# Mutating a nanobody against a bacterial EthD domain protein

The target is a bacterial EthD domain-containing protein, possibly just one domain of it: MHSIVFIFKRHAELTLEEFYHHYEHVHGPIARQLPGLVEYRQHPVREAGSGDGDYADKLQGYDAISTYTFESAEAAAVAWTSETGKILDDDTLRMLDVSTMITMPVTIRTVFTQS

The starting binder is a 126-residue nanobody: QVQLVESGGGLVQAGGSLRLSCAVSGRIGLNSFIGWFRQAPGKEREFVAGILVGNGETYVADSAKGRFTISRDNAKNSVYLQMDSLKPEDTALYYCAAILYFIPDLRDVPSAYDYWGQGTQVTVSS

The two are predicted to dock like this:
């Protein structure tokens, strides 16, 4: 398995509400069509609710974490160079500030899931 | 297909400056990496500097740190290597190369690069 995490800030022209809508309803449907994708997860950073205030500030304005899993690095390379990968890159430029994007290789482990 | 065309090489005296350009054509994605290598006569290709297309993160070899700066012009699909304080040991054929899907540990491994330019000669006289 080959998993990559992207951590980023939304594009400066987007409000949080516009970003949440775009991320889920525009970006997500494009991303899920990547060839060879095993799993894709979105983790939008939620607005602070009761008790969350200090956590939102400590994230230094980061708005989301995306996780992509492929069977191998070679499968990921095929996906990102595909036509869907190009369309997704174009949508990425509209949705986020790529200069803020942190890329991190990870191992994903599910230790517990309540069925 | 990706094509890489280097330019800007030439003859310069020690202490001088040159700016190399790499014109990139074809599909280059946000996860791609453009690197500069150099090869002196009788030596192997060595990594000089590179830039991640998406976030602009740069990597510079120790031998070039503080003297060379890499940058990218998004509008022209070009990558630049600004070389200052040039030394005779910087004399080499300079190559632009691309990895389509970047893995940072492979940045200095020539066999990991998918595409290569033809090279531009830099000659630094004492």
């Amino acid at each position: 398995m080959h998993s990559i995490v992207f951590i980023f800030k939304r594009h400066a022209e987007l409000t949080l509400e516009e970003f949440y809508h775009h991320y889920e309803h525009v970006h997500g449907p494009i991303a899920r069509q990547l060839p060879g994708l095993v799993e894709y997860r979105q983790h939008p950073v939620r607005e602070a609710g009761s008790g969350d205030g200090d956590y939102a500030d400590k994230l230094q304005g980061y708005d989301a974490i995306s996780t992509y899993t492929f069977e191998s690095a070679e499968a990921a390379a095929v996906a990102w160079t595909s036509e869907t990968g190009k369309i997704l890159d174009d949508d990425t430029l509209r949705m986020l500030d790529v200069s803020t994007m942190i890329t991190m290789p990870v191992t994903i482990r599910t230790v517990f899931t309540q069925s | 297909q990706v094509q890489l065309v280097e330019s800007g090489g030439g003859l310069v005296q020690a202490g001088g400056s040159l700016r190399l350009s790499c014109a990139v054509s074809g599909r280059i994605g946000l996860n791609s990496f453009i690197g500069w290598f150099r090869q002196a006569p009788g030596k192997e290709r060595e990594f000089v500097a590179g830039i991640l297309v998406g976030n602009g993160e740069t990597y510079v070899a120790d031998s070039a740190k503080g003297r060379f700066t890499i940058s990218r012009d998004n509008a022209k699909n070009s990558v630049y290597l600004q070389m200052d304080s040039l030394k005779p040991e910087d004399t080499a054929l300079y190559y632009c190369a691309a990895i389509l899907y970047f893995i940072p540990d492979l940045r200095d491994v020539p066999s990991a690069y998918d595409y290569w330019g033809q090279g531009t000669q830099v000659t630094v006289s004492s």

The site is largely helical, running from the target's Ala73 to Ser99, with strand residues such as His2 and Phe6 and the loop residue Met101 alongside. Numbering is sequential along each chain and follows no antibody scheme.

All three of the nanobody's binding loops take part. In CDR1, Arg27 forms a salt bridge with the target's Glu83, and Leu30 lies against its Asp89, Thr92 and Leu93. In CDR2, Asn55 hydrogen-bonds to the target backbone at Met101. In CDR3, Leu100 rests on the target's Thr81, and Tyr101 on its His2, Ala76, Ala77 and Trp80.

Every structure and binding effect here comes from computation, with nothing measured. Each trial mutates the best design so far, called the template, and is compared with it.

## Trial 1: Ile28→Leu and Leu100→Gly

With these two mutations, predicted binding is improved, and both enter the template. Binder position 28, in CDR1, has no lasting contact either way. In CDR3, glycine gives up most of leucine's packing on the target's Thr81.

Meanwhile, the binder's Arg27 gains a salt bridge to the target's Asp90 and a hydrogen bond to its Lys86 backbone. The loops may be settling into a better fit, though neither mutation can be credited alone.

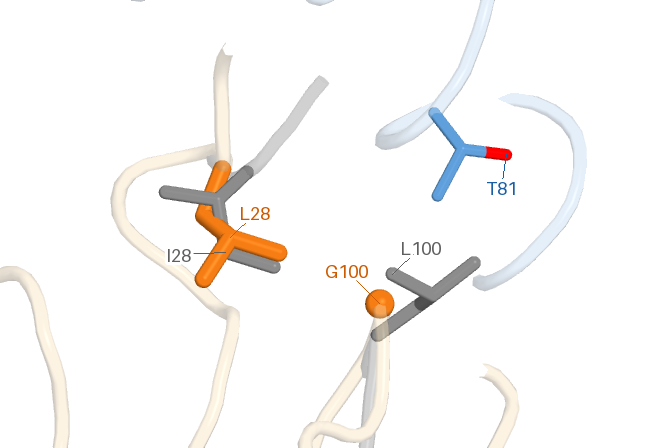
Leu100→Gly and Ile28→Leu with the target's Thr81; close-ups show old side chains in gray, new ones in orange and target residues in blue. These views use one predicted model apiece and draw its polar contacts as dashes; the text follows the consensus of the predictions, so the two can differ.

## Trial 2: Asn31→Leu and Ile103→Leu

Computed binding goes down sharply, so the template stays. The binder's Asn31 (CDR1) only grazes the target's Phe6 and Trp80, and its Ile103 (CDR3) just reaches the target's Ala73. Leucine might seem a natural partner for those nonpolar groups, yet the variant has no reliable placement on the target.

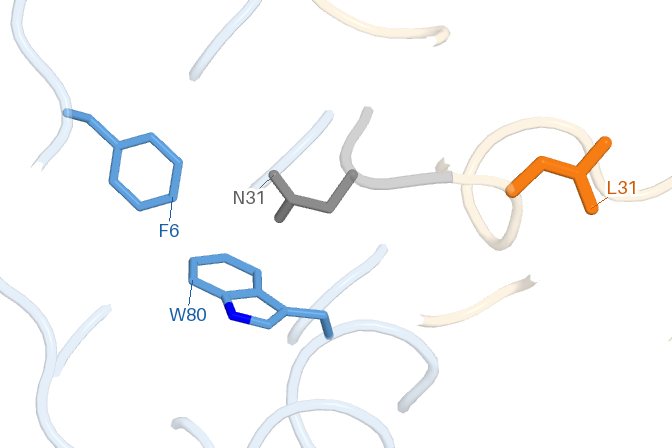
Asn31→Leu, laid onto the template's pose, near the target's Phe6 and Trp80.

## Trial 3: Asn31→Leu and Ser32→Gly

This CDR1 pair is expected to hurt badly and is dropped. The binder's Ser32 has no regular contact to lose, and again the complex cannot be modelled with confidence. Suspicion falls on the shared mutation, which puts leucine beside the target's Phe6 and Trp80.

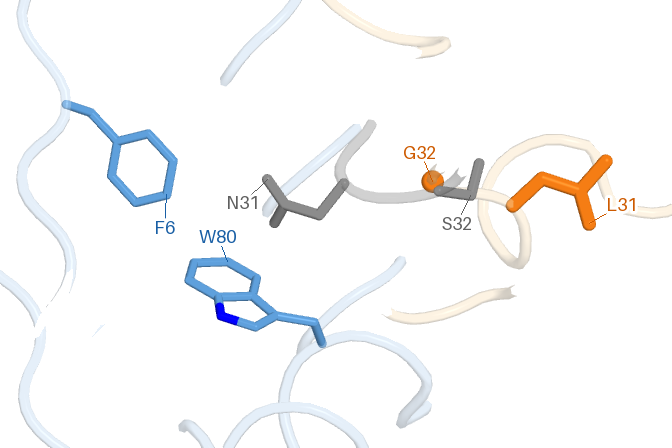
Asn31→Leu and Ser32→Gly, laid onto the template's pose, with the target's Phe6 and Trp80.

## Trial 4: Arg27→Tyr and Gly100→Gln

Predicted binding is reduced, and neither mutation is kept. The binder's Tyr27 still leans on the target's Lys86 and finds a hydrogen bond to Asp89, but loses the Asp90 salt bridge and the bond to the Lys86 backbone. Gln100 restores packing on the target's Thr81. A positive charge at binder position 27 may be worth more than these new contacts.

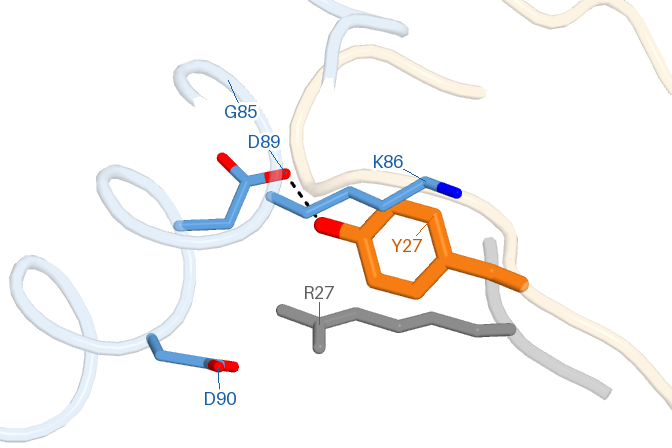
Arg27→Tyr with the target's Gly85, Lys86, Asp89 and Asp90.

## Trial 5: Arg27→Asn and Gly29→Thr

Computed binding goes down a long way, leaving the template as it is. Short, neutral Asn27 only brushes the target's Lys86 and makes neither of arginine's polar links. Also in CDR1, Gly29 skims the target's Asp89, whereas threonine settles against Thr81. Lost reach and charge at position 27 are a plausible cause, though threonine could also strain the loop.

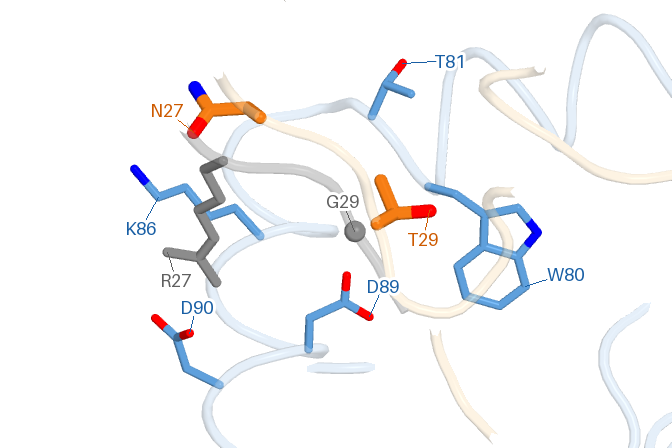
Arg27→Asn and Gly29→Thr with the target's Trp80, Thr81, Lys86, Asp89 and Asp90.

## Trial 6: Gly29→Leu and Tyr101→Trp

These mutations are expected to hurt severely and are set aside. No convincing bound arrangement emerges. In the template, the binder's Tyr101 hydrogen-bonds to the target's His2 while its ring covers Ala76, Ala77 and Trp80. Tryptophan is larger and lacks the hydroxyl, and leucine adds bulk near the target's Asp89, so either could upset the fit.

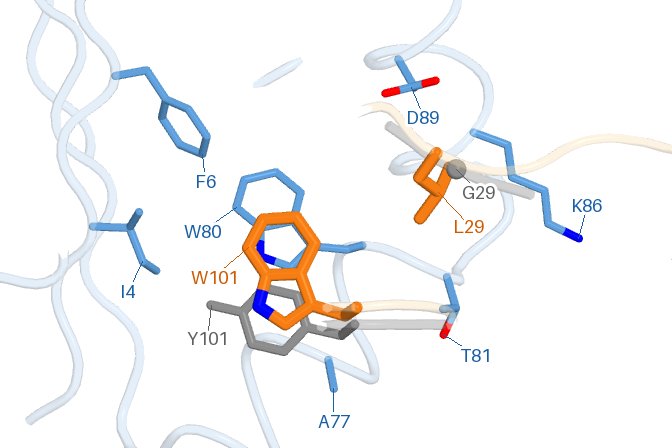
Tyr101→Trp and Gly29→Leu with target residues including Ala77, Trp80, Thr81 and Asp89.

## Trial 7: Ser32→Gly and Asp105→Glu

Predicted binding is essentially unchanged, and the template is retained. Neither binder position, 32 in CDR1 or 105 in CDR3, holds a contact with the target before or after. Since Gly32 is tolerated here, Leu31 looks the likelier problem in trial 3.

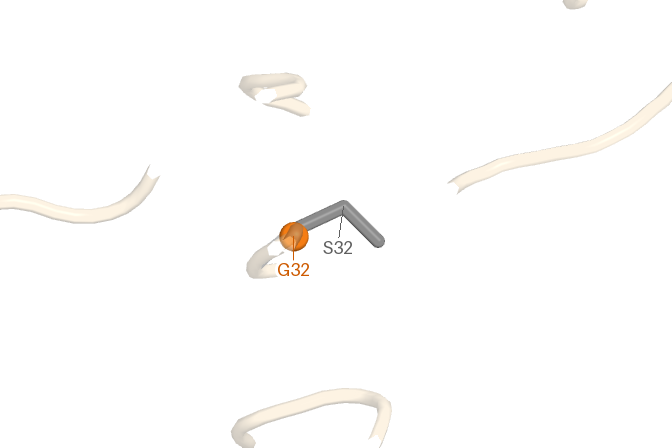
Ser32→Gly, with no target residue close enough to draw.

## Trial 8: Ile99→Val and Ile103→Leu

Computed binding goes up, and this CDR3 pair joins the template. Binder position 99 makes no steady contact as either residue. Leu103 now sits against the target's Ala73, which isoleucine scarcely reached.

Leucine branches farther from the backbone, which may suit it to covering alanine's small methyl group, though Val99 could help indirectly. In this template the binder's Asn31 also nestles against the target's Phe6 and Trp80. The result again points to Leu31 as the trouble in trial 2.

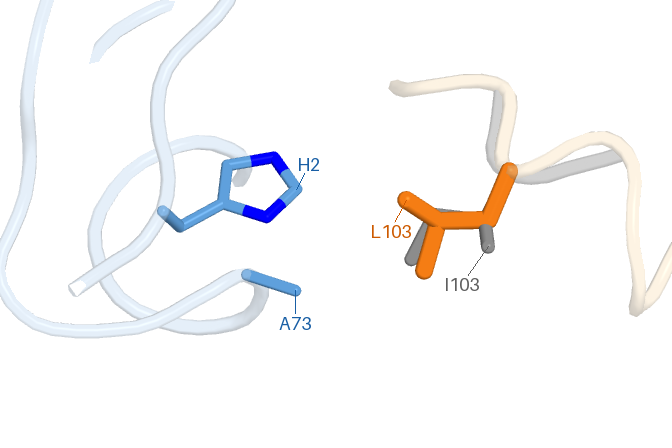
Ile103→Leu with the target's His2 and Ala73.

## Trial 9: Gly29→Pro and Asp105→Glu

Computed binding stays about level, so neither mutation is adopted. Where glycine skimmed the target's Asp89, the proline ring meets Trp80 and Thr81, and Glu105 remains out of contact. The binder's Tyr101 picks up the target's Ile4, but its Asn31 loses Trp80. Gains and losses may cancel, and position 29 evidently can accept something other than glycine.

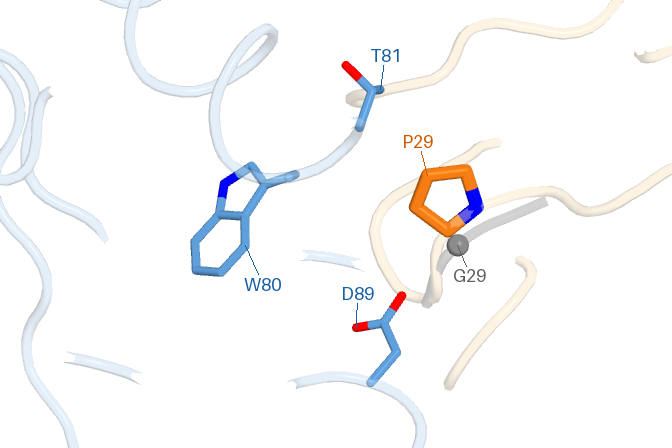
Gly29→Pro with the target's Trp80, Thr81 and Asp89.

## Trial 10: Asn31→Leu and Ser111→Gly

Predicted binding is greatly reduced, and the pair is discarded. The variant has no dependable docked position. The binder's Ser111, in CDR3, has no steady hold on the target, so replacing Asn31 against the target's Phe6 and Trp80 is the more likely cause.

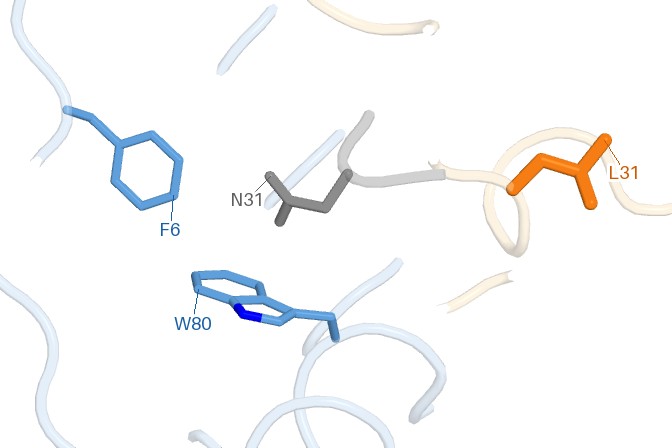
Asn31→Leu, overlaid on the template's pose, beside the target's Phe6 and Trp80.

## Trial 11: Asn31→Leu and Asp105→Glu

This combination is expected to hurt heavily, so the template stands. Again the nanobody cannot be placed reliably. Glu105 appeared in two neutral trials, which strengthens the case against Leu31. Asparagine is similar in size but flat and polar at its tip, and may fit beside the target's aromatic rings or support CDR1 in a way leucine cannot.

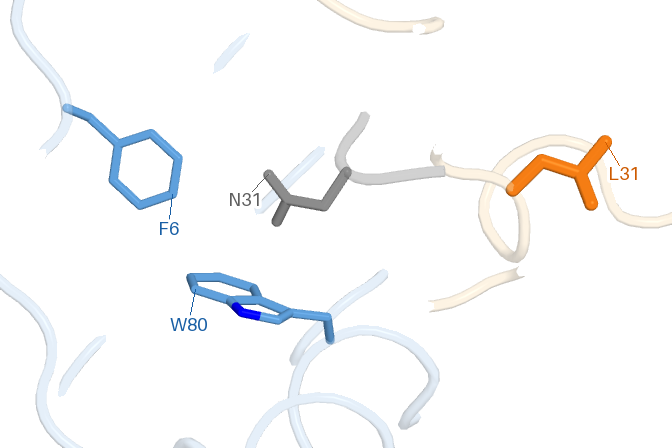
Asn31→Leu on the template's pose, with the target's Phe6 and Trp80.

## Trial 12: Gly29→Tyr and Gly54→Thr

Computed binding goes down steeply, and both glycines stay. In the template, Gly29 lightly touches the target's Asp89, and Gly54, in CDR2, its Val98 and Ser99. New side chains could crowd the target or restrict the loops, but without a trustworthy model of the complex the cause is unresolved.

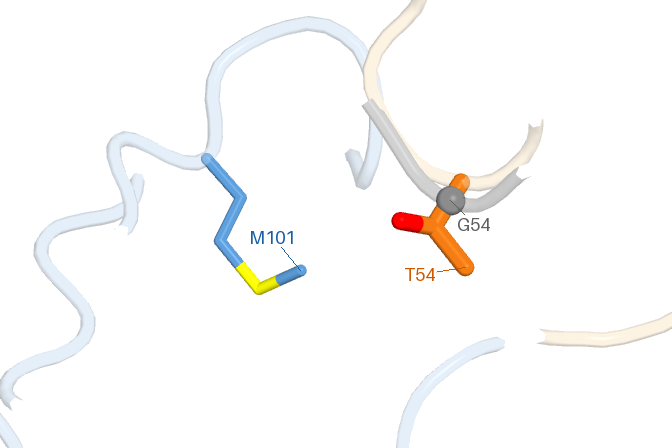
Gly54→Thr, laid onto the template's pose, near the target's Met101.

## Trial 13: Asn31→Leu and Tyr101→Phe

Predicted binding is reduced by a wide margin, and the variant is passed over. It yields no credible bound structure. Phenylalanine keeps the ring but removes the hydroxyl that can bond to the target's His2. Because Leu31 accompanies large losses elsewhere, this says little about the hydroxyl's own value.

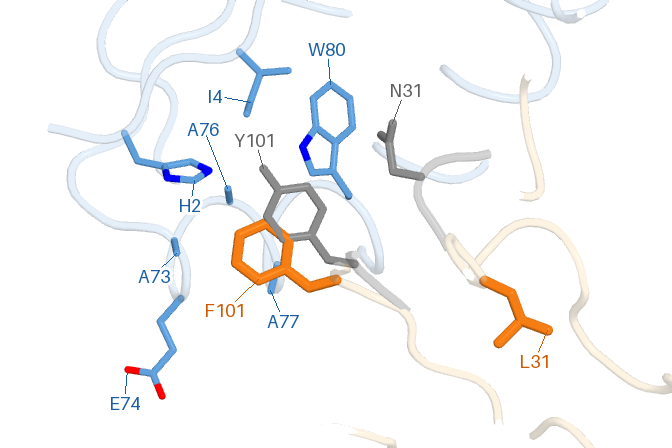
Tyr101→Phe and Asn31→Leu, laid onto the template's pose, with target residues including His2, Ala76, Ala77 and Trp80.

## Trial 14: Gly29→Thr and Leu30→Phe

The two CDR1 mutations are expected to hurt a great deal and are not carried forward. The binder's Phe30 keeps leucine's backbone hydrogen bond to the target's Asp89 and its packing on Asp89 and Thr92, while trading Leu93 for Phe6 and Met101. Thr29 presses on the target's Asp89, and Arg27 gains a salt bridge to it.

These added contacts do not explain the loss. Thr29, also present in trial 5, may distort the loop, or leucine may simply fit position 30 better.

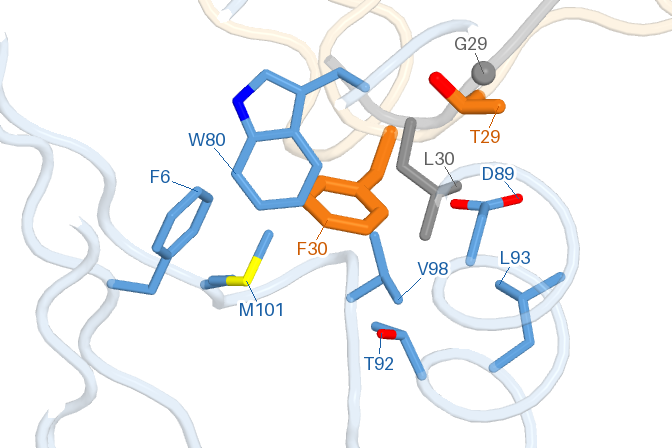
Leu30→Phe and Gly29→Thr with target residues including Phe6, Asp89, Thr92, Leu93 and Met101.

## Trial 15: Asn31→Ser and Leu103→Val

Computed binding goes down drastically, and the template is unaltered. No binding mode is predicted with confidence. Both binder side chains get shorter, so serine may fall short of the target's Phe6 and Trp80, and valine of its Ala73. Polarity alone may not be enough at position 31.

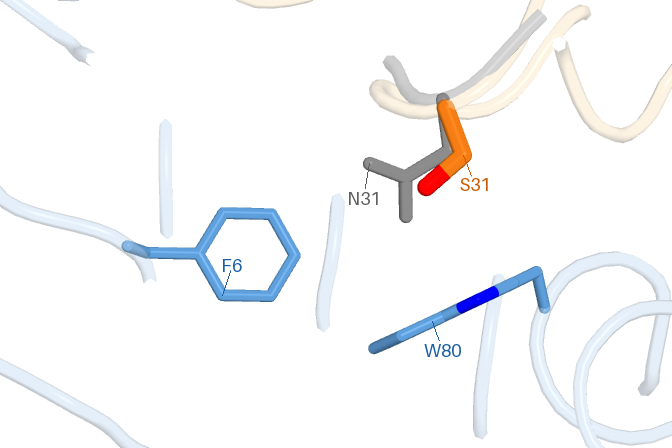
Asn31→Ser with the target's Phe6 and Trp80.

## Trial 16: Leu30→Tyr and Asn31→Phe

Predicted binding is much reduced, so the pair is left out. The variant's position on the target is uncertain. Two adjacent rings may be too much for CDR1, where Leu30 already meets the target's Asp89, Thr92 and Leu93, and Asn31 its Phe6 and Trp80.

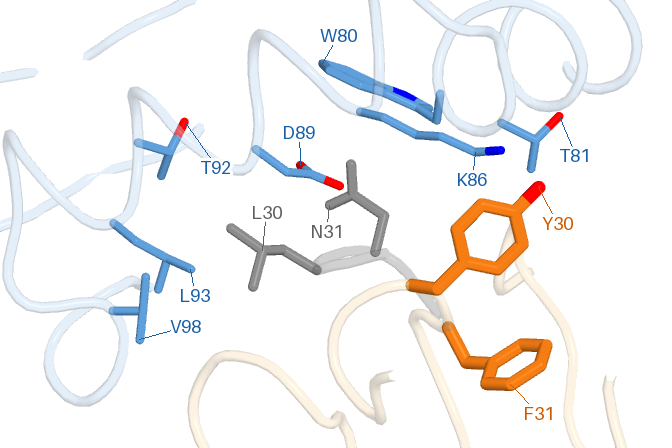
Leu30→Tyr and Asn31→Phe, laid onto the template's pose, with target residues including Trp80, Asp89, Thr92 and Leu93.

## Trial 17: Gly100→Ser and Tyr101→Ser

The two serines are expected to hurt substantially and are not retained. Like glycine, Ser100 hardly meets the target's Thr81. Ser101 keeps only the target's Ala77, losing His2, Ala76 and Trp80, and the binder's Leu103 comes off Ala73. A hydroxyl without the ring appears unable to span this patch.

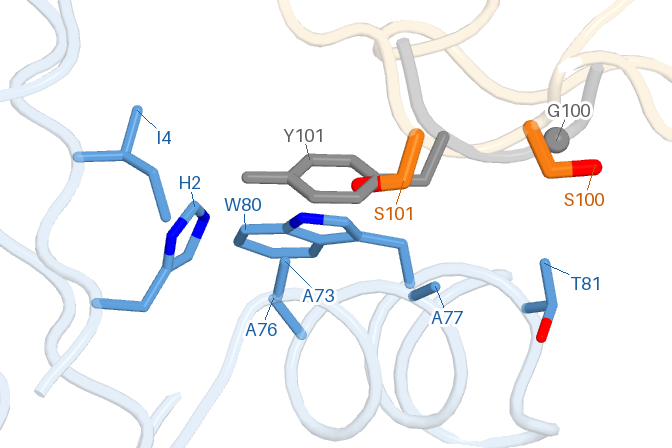
Tyr101→Ser and Gly100→Ser with target residues including His2, Ala73, Ala76, Ala77, Trp80 and Thr81.

## Trial 18: Arg27→His and Tyr101→Ile

Computed binding goes down markedly, and the template holds. The complex has no well-defined model. Histidine is shorter than arginine and mostly neutral, a poor substitute opposite the target's Asp90. Isoleucine offers neither a flat ring nor a hydrogen-bonding group for the target's His2. Either change could account for the loss.

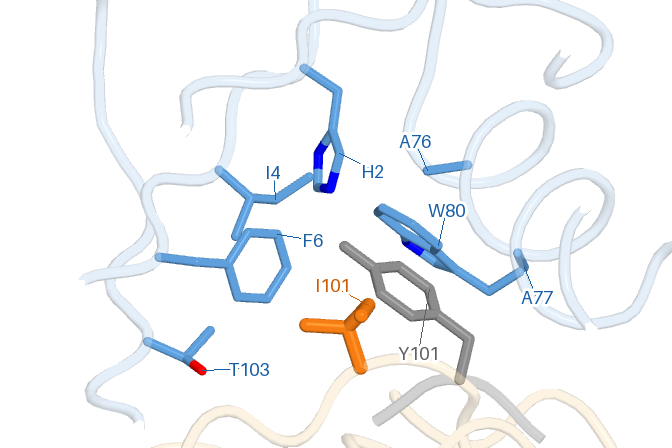
Tyr101→Ile with target residues including His2, Ala76, Ala77 and Trp80.

## The final design

The best design is the template from trial 8, carrying Ile28→Leu, Ile99→Val, Leu100→Gly and Ile103→Leu. Its predicted binding is improved over the start, and its modelled interface is moderately confident.

Its sequence is: QVQLVESGGGLVQAGGSLRLSCAVSGRLGLNSFIGWFRQAPGKEREFVAGILVGNGETYVADSAKGRFTISRDNAKNSVYLQMDSLKPEDTALYYCAAVGYFLPDLRDVPSAYDYWGQGTQVTVSS

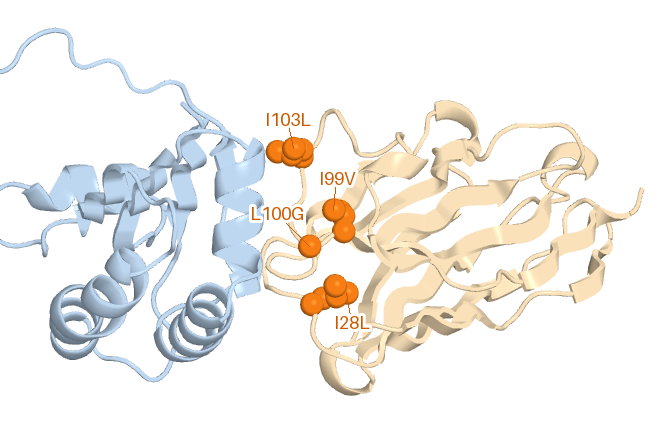
The final complex, with the target in pale blue, the binder in pale orange and side chains that differ from the start as orange spheres.

## What this target wants from a binder

In CDR1, the predictions favor a long, positive Arg27 to reach the target's Asp90 and Lys86 backbone, an aliphatic Leu30 against its Asp89, Thr92 and Leu93, and a compact Asn31 beside its Phe6 and Trp80. In CDR2, Asn55 bonds to the target's Met101 backbone, though it was never varied.

In CDR3, they favor Tyr101, which combines a broad ring for the target's Ala76, Ala77 and Trp80 with a hydrogen bond to its His2, and Leu103 over its Ala73. Glycine suffices at binder position 100.

The clearest thing to avoid is leucine at binder position 31. The predictions also disfavor variants that replace Arg27 or Tyr101, put aromatic rings at 30, or put threonine, leucine or tyrosine at 29, where glycine and proline are both tolerated. All mutations came in pairs, so these individual preferences remain inferences.